The target is an Lrp/AsnC family transcriptional regulator from an unclassified Stenotrophomonas. The site spans a helix bearing Met82 and Leu83, strands bearing Phe108, Arg112 and Tyr114, and nearby loops, including both ends of the chain.

That said, the sequences come first in reading any position number.

Target sequence: MSLVMVLEIESGVTLDNVAQTLRTLEATIDRNRFIRGGLLPGSKCGFGLKVHPVSVPVRTRHVHVEWEVGLTMTFHFRAAYMLDSLTDIYALIELFAEQHRHRFVLSFQYERVYAVRDEAGLDLVWKIS

Starting minibinder, 63 residues: NKFTKKEEKVIETFVDILLAFARRGDLSEEEGKEKIEEVAKRMKGKYPKSVYEEMEKRFLERL

Co-folded model of the target and the binder:
């Protein structure tokens, strides 16, 4: 079992929106209609995708926002590749924020916030170069 | 305050991940120290050395 970073993305986001970002990063994904997961390119960090047919509240602890989640990504990483995985995840959310308007929260296991995107922009707690 | 609000968040977020792995047995104490050194290198002086020393201190105290 691996530990996870969780990305909760505002409703209105589509699988195509996420696929665009993943493709730009050259992630390994199935380009057919059932994108369920894949590997990030640098670290080979595994990720999963869940579309919410009915939007749900943001689950991350202590986050109080008016928007609801339409798509959740989970990123599975191991201790040995921790820093490379985090680097890939941060590259993904930066590119997603550049390509799309949706708000989001990145957290460690829904507990602690690592990044927030709102209407003013993207706020990262920290980033590894 | 010894650390800025941003520095505190940096310390706590990284320590949380290290502790999660260490408590599962997936990261040794020595490997945790090595990850902190690697973070310091990758951040290339963005934060003072005392930030990374505090990461290590909190990691070791909370194991």

All structures and outcomes here are computed, and none has been confirmed by experiment. Each candidate is built on the parent, the best design so far. Changes are always in the binder, and the partners they touch belong to the target.

## Candidate 1

The binder takes glycine in place of Glu12, alanine in place of Leu18 and glutamine in place of Met43. In the parent, Glu12 forms a salt bridge with target Arg112, Leu18 touches Met82 and Met43 rests on Trp126. The candidate scores far below the parent and has no reliable pose. Reduced hydrophobic contact and a helix-loosening glycine may both contribute.

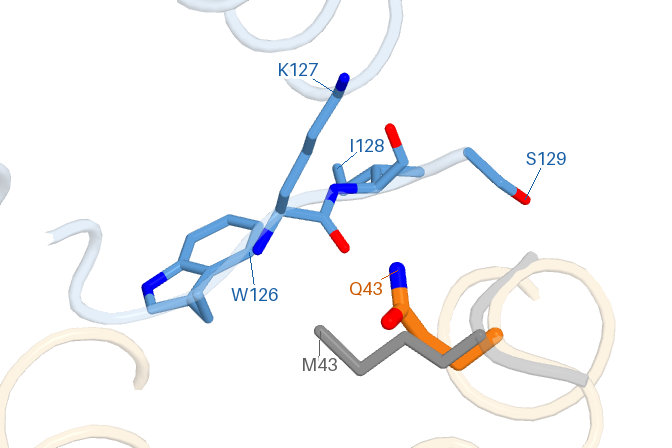
Glutamine in place of Met43, overlaid on the parent's pose near target Trp126 to Ser129, with the old side chain gray, the new one orange and target residues blue. The close-ups each come from a single predicted structure, whose polar contacts are dashed; only those that persist from model to model count as bonds in the text.

## Candidate 2

The first helix receives glycine in place of Phe14, methionine in place of Ile17 and glutamate in place of Phe21. All three originals touch target Met82, within a nonpolar patch that includes Phe77, Leu83 and Trp126. The set is predicted to weaken binding greatly. The pose shifts, Gly14 only grazes Met82, Met17 stays on the patch and Glu21 pairs with target Arg78. Losing two aromatic rings probably outweighs the new salt bridge.

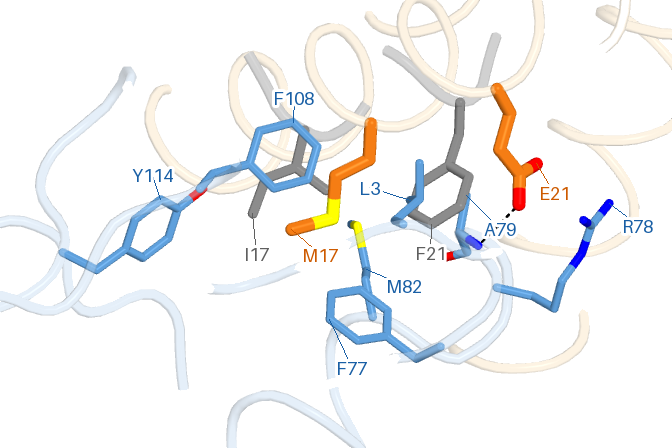
Methionine in place of Ile17 and glutamate in place of Phe21, with target Phe77, Arg78 and Met82.

## Candidate 3

Arginine goes in place of Glu12, the partner of target Arg112, and tyrosine in place of Phe14, which contacts Met82, Leu83 and Trp126. The modelled interaction gets much weaker. Arg12 puts a positive charge beside Arg112, while Tyr14 keeps Leu83 and Trp126 but loses Met82. Charge repulsion and a hydroxyl in nonpolar surroundings are both plausible causes.

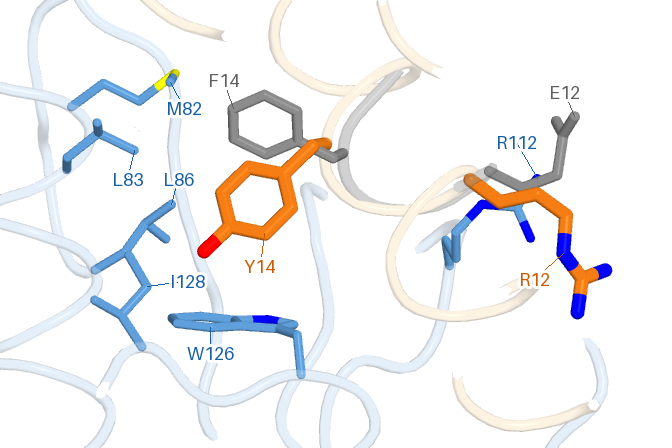
Tyrosine in place of Phe14 and arginine in place of Glu12, near target Leu83, Arg112 and Trp126.

## Candidate 4

This candidate has tyrosine in place of Glu12, isoleucine in place of Phe14 and histidine in place of Val39. Glu12 pairs with target Arg112, and the other two share Leu83. It underperforms badly in silico. In a shifted pose, Tyr12 hydrogen-bonds to Arg112 and His39 to the backbone of Ile128, but Ile14 hardly reaches Leu83. Isoleucine may be too small to cover the same surface as the ring.

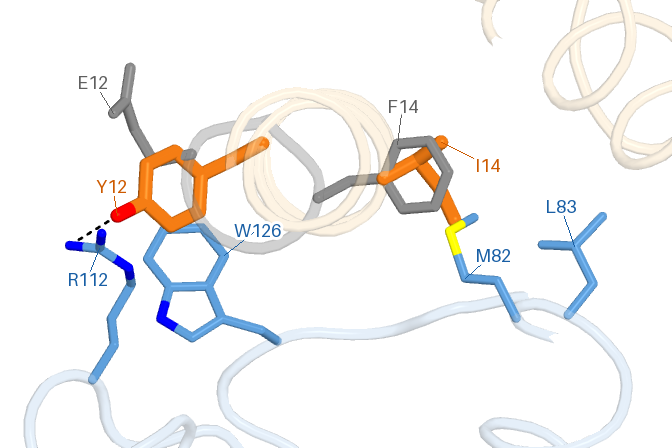
Isoleucine in place of Phe14 and tyrosine in place of Glu12, with target Leu83, Arg112 and Trp126.

## Candidate 5

The changes are aspartate in place of Glu12, arginine in place of Phe21 and glycine in place of Lys44. Glu12 meets target Arg112, Phe21 lies among Leu3, Phe77, Arg78, Ala79 and Met82, and Lys44 brushes Ser129. Together they are expected to reduce affinity sharply. No dependable pose emerges, perhaps because arginine brings charge into a largely hydrophobic spot beside Arg78.

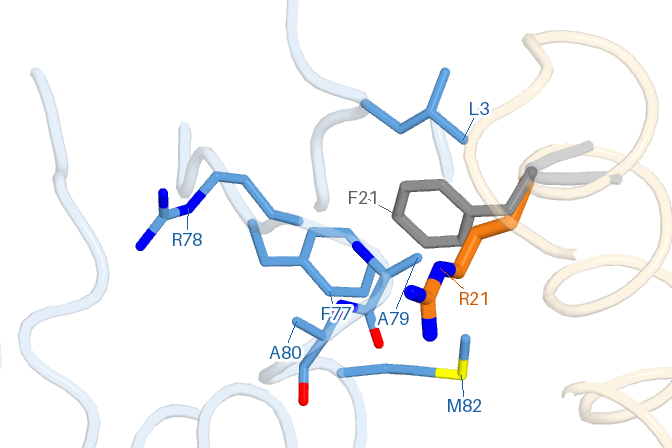
Arginine in place of Phe21, overlaid on the parent's pose among target Leu3, Phe77, Arg78 and Met82.

## Candidate 6

Here glutamine stands in place of Asp16, valine in place of Asp26 and aspartate in place of Met43. Asp16 pairs with target Arg112, Asp26 skims Ala79 and Met43 touches Trp126. The result scores far below the parent. Gln16 touches Arg112 without a salt bridge, and Val26 and Asp43 make only glancing contacts. The lost charge pair and an acid beside Trp126 could each be costly.

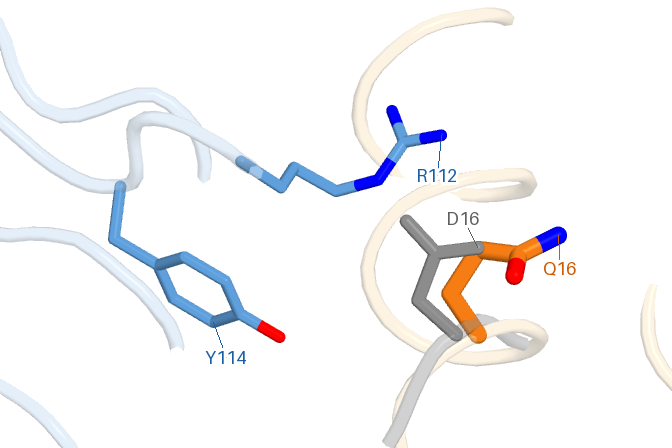
Glutamine in place of Asp16, beside target Arg112 and Tyr114.

## Candidate 7

The binder gets proline in place of Val10 and alanine in place of Thr13. Val10 touches target Trp126, while Thr13 hydrogen-bonds to it and contacts Arg112, Tyr114 and Val125. The pair is predicted to strengthen binding, and both changes carry forward. Pro10 stays on Trp126, and Ala13 keeps the hydrogen bond from its backbone to Tyr114. Binder Val39 now reaches Trp126, though Lys6 loses its bonds to the target backbone. The contacts do not clearly explain the gain.

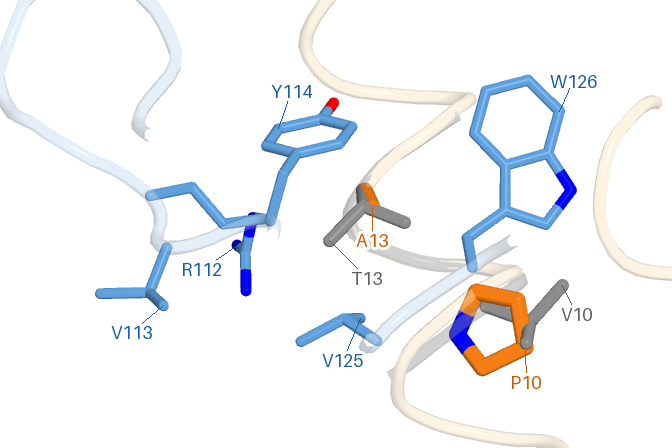
Alanine in place of Thr13 and proline in place of Val10, near target Tyr114, Val125 and Trp126.

## Candidate 8

Next come leucine in place of Ala13, tyrosine in place of Asp16 and phenylalanine in place of Leu18, residues that touch target Tyr114, Arg112 and Met82 respectively. The candidate scores about level with the parent, which is kept. Leu13 extends to Val125 and Trp126, Tyr16 reaches Phe108 and Phe18 stays on Met82. These gains may be offset by losing the salt bridges to Arg112 and some of binder Phe14's packing.

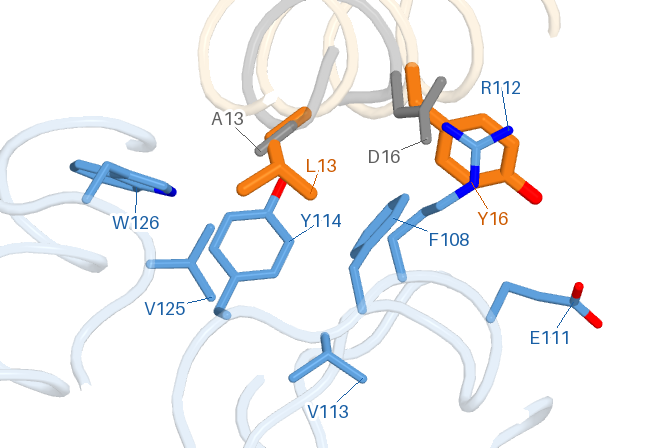
Leucine in place of Ala13 and tyrosine in place of Asp16, with target Phe108, Arg112, Tyr114 and Trp126.

## Candidate 9

Glycine goes in place of Lys9, which lies against target Val125, and leucine in place of Ala20, which meets Leu3 and Phe108. Predicted binding is essentially unchanged, so the parent stays. The binder adopts a different pose, with Leu20 on Phe108 and Gly9 scarcely in contact, which makes either change hard to judge.

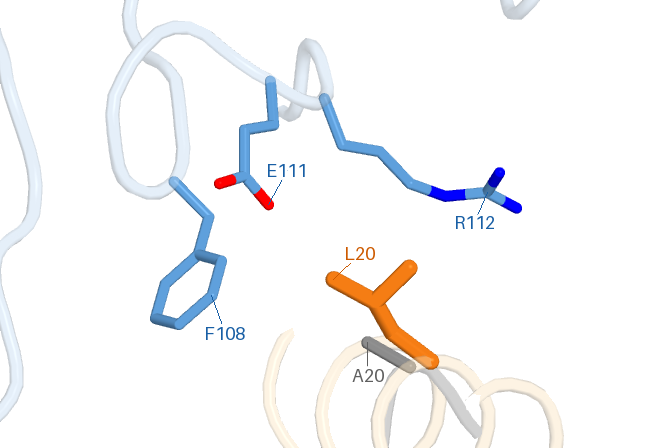
Leucine in place of Ala20 near target Phe108, Glu111 and Arg112, with the parent overlaid on the new pose.

## Candidate 10

This set puts tryptophan in place of Ala13, methionine in place of Glu38 and arginine in place of Val39. Ala13 sits against target Tyr114, and the other two touch Leu83. The modelled interaction gets far weaker. The binder docks differently, with Trp13 on Tyr90 and Leu124, Met38 on Asp84 and Thr87, and Arg39 paired with Glu94. The original arrangement may not accommodate so much bulk and charge.

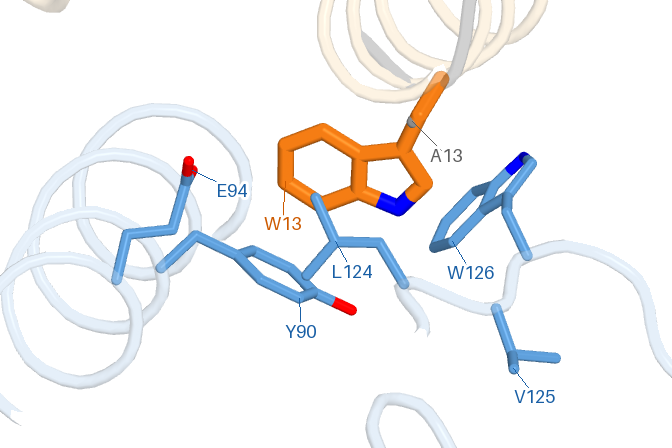
Tryptophan in place of Ala13 near target Tyr90 and Leu124, with the parent overlaid on the new pose.

## Candidate 11

The binder carries arginine in place of Ala13, glutamate in place of Asp16 and aspartate in place of Phe21. The originals contact target Tyr114, Arg112 and the patch around Phe77, in that order. Affinity is expected to fall steeply, and the binder's placement is uncertain. A small acid replacing the ring is a likely cause, though Arg13 could also repel Arg112.

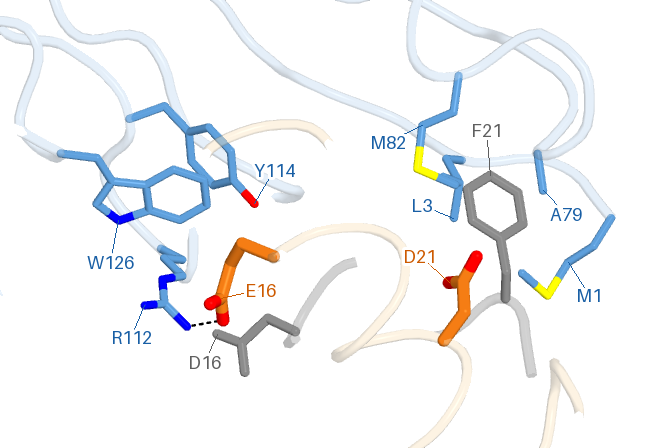
Aspartate in place of Phe21 and glutamate in place of Asp16, with target Leu3, Met82 and Arg112.

## Candidate 12

The changes are phenylalanine in place of Arg24, arginine in place of Lys35 and glutamate in place of Arg42. Arg24 bonds to the target backbone at Met1, Lys35 does so at Ala79 and Ala80, and Arg42 pairs with Asp84. This candidate greatly underperforms the parent in silico. Its pose is too uncertain to read, but repulsion between Glu42 and Asp84 is a reasonable suspect.

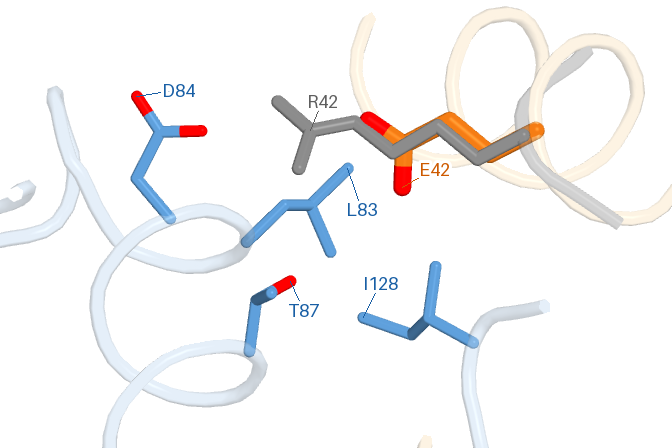
Glutamate in place of Arg42, overlaid on the parent's pose near target Leu83, Asp84 and Ile128.

## Candidate 13

Isoleucine comes in place of Phe21, methionine in place of Val39 and tyrosine in place of Arg42. Phe21 covers the patch around target Phe77, Val39 touches Leu83 and Trp126, and Arg42 pairs with Asp84. The combination is predicted to weaken binding substantially. Ile21 retains only Leu3, Met39 keeps valine's partners and Tyr42 offers Asp84 a neutral hydrogen bond. Thinner packing and the lost salt bridge probably both matter.

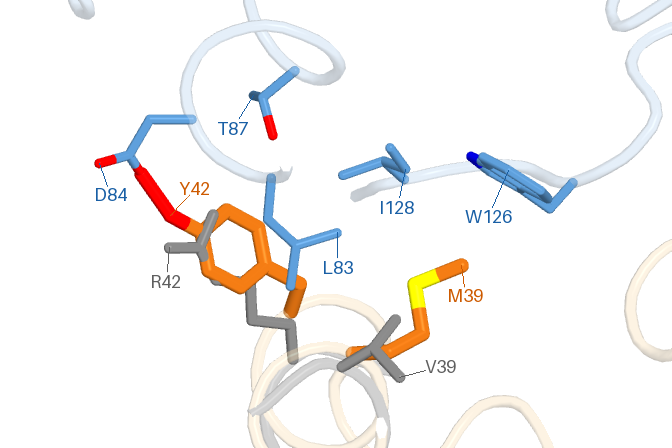
Tyrosine in place of Arg42 and methionine in place of Val39, with target Leu83, Asp84 and Trp126.

## Candidate 14

This candidate has glutamate in place of Asp16, alanine in place of Arg24 and isoleucine in place of Val39. Asp16 pairs with target Arg112, Arg24 touches Met1 and Leu3, and Val39 meets Leu83 and Trp126. It performs much like the parent in silico and is not kept. Glu16 preserves the salt bridge and bonds to Tyr114, Ala24 loses steady contact and Ile39 holds Leu83. Gains and losses appear to cancel.

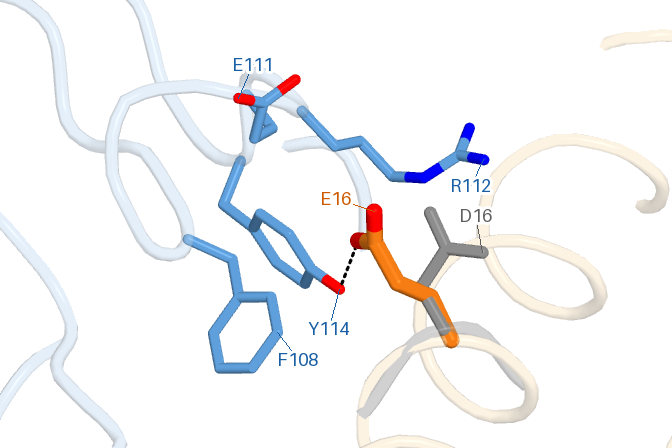
Glutamate in place of Asp16, beside target Phe108, Arg112 and Tyr114.

## Candidate 15

The binder takes arginine in place of Lys9, isoleucine in place of Arg24 and phenylalanine in place of Tyr47. Lys9 touches target Val125, Arg24 meets Met1 and Leu3, and Tyr47 has no lasting contact. The candidate scores above the parent, and all three changes are kept. Arg9 adds a salt bridge with Asp123, Ile24 lies against Met1 and Leu3, and Phe47 stays out of steady contact. Binder Asp26 also pairs with target Arg78. The new charge pairs may explain the gain, although no change is tested alone.

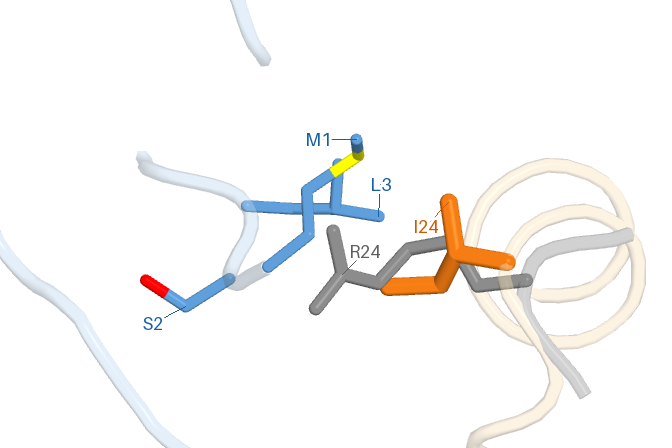
Isoleucine in place of Arg24, next to target Met1, Ser2 and Leu3.

## Candidate 16

Here leucine is in place of Phe14, glutamine in place of Asp16 and asparagine in place of Asp26. Phe14 spans target Met82, Leu83 and Trp126, while the acids pair with Arg112 and Arg78. The changes are expected to reduce affinity greatly, and no trustworthy pose results. Removing a ring while neutralizing both acids probably takes away too much.

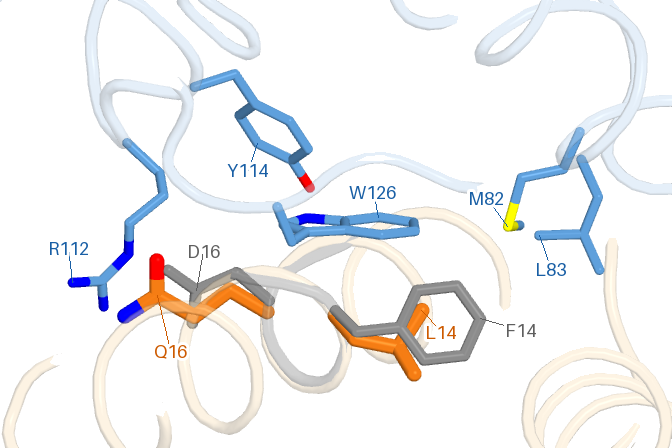
Leucine in place of Phe14 and glutamine in place of Asp16, overlaid on the parent's pose near target Met82, Arg112 and Trp126.

## Candidate 17

The changes are methionine in place of Ile17, leucine in place of Val39 and glutamine in place of Lys46. Ile17 contacts target Phe77, Met82, Leu86 and Phe108, Val39 touches Trp126 and Ile128, and Lys46 has no stable partner. The modelled interaction gets stronger, and all three carry forward. Met17 additionally reaches Met5 and Tyr114, Leu39 rests on Leu83 and Gln46 bonds to the backbone of Lys127. Flexible methionine may fill the patch more fully. It also appears in candidate 2, where the loss of both flanking phenylalanines could have masked any benefit.

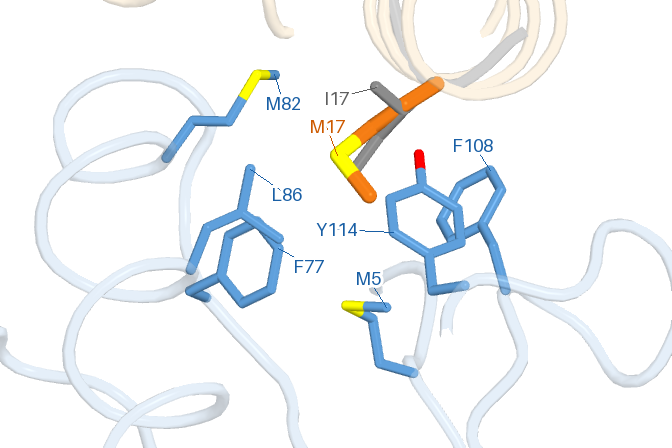
Methionine in place of Ile17, among target Met5, Phe77, Met82, Leu86, Phe108 and Tyr114.

## The resulting design

Candidate 17 is the best overall, scoring far above the start with a confidently predicted interface. It combines the changes from candidates 7, 15 and 17.

Final sequence: NKFTKKEERPIEAFVDMLLAFARIGDLSEEEGKEKIEELAKRMKGQFPKSVYEEMEKRFLERL

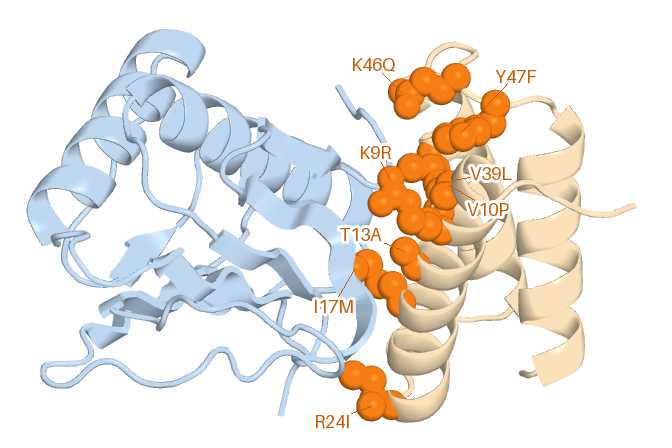
The final complex, with the target pale blue, the binder pale orange and side chains that differ from the start as orange spheres.

## What the target wants

The predictions favor a hydrophobic stripe on the binder's first helix, with Phe14, Met17 and Phe21 covering target Phe77, Met82, Leu83, Phe108 and Trp126. Compact Pro10 and Ala13 sit alongside, and nonpolar Ile24, Leu39 and Met43 extend the contact.

Around this core, the favored charges complement the target's: binder Arg9 faces Asp123, Glu12 and Asp16 face Arg112, Asp26 faces Arg78 and Arg42 faces Asp84. There is some latitude, since candidates with glutamate or tyrosine at position 16 hold level.

The predictions argue against replacing binder Phe14, Phe21 or Arg42, making position 43 polar, or placing like charges beside target Arg112 or Asp84. Every candidate that does so scores far below its parent, though always with other changes present, so the cost of each remains an inference.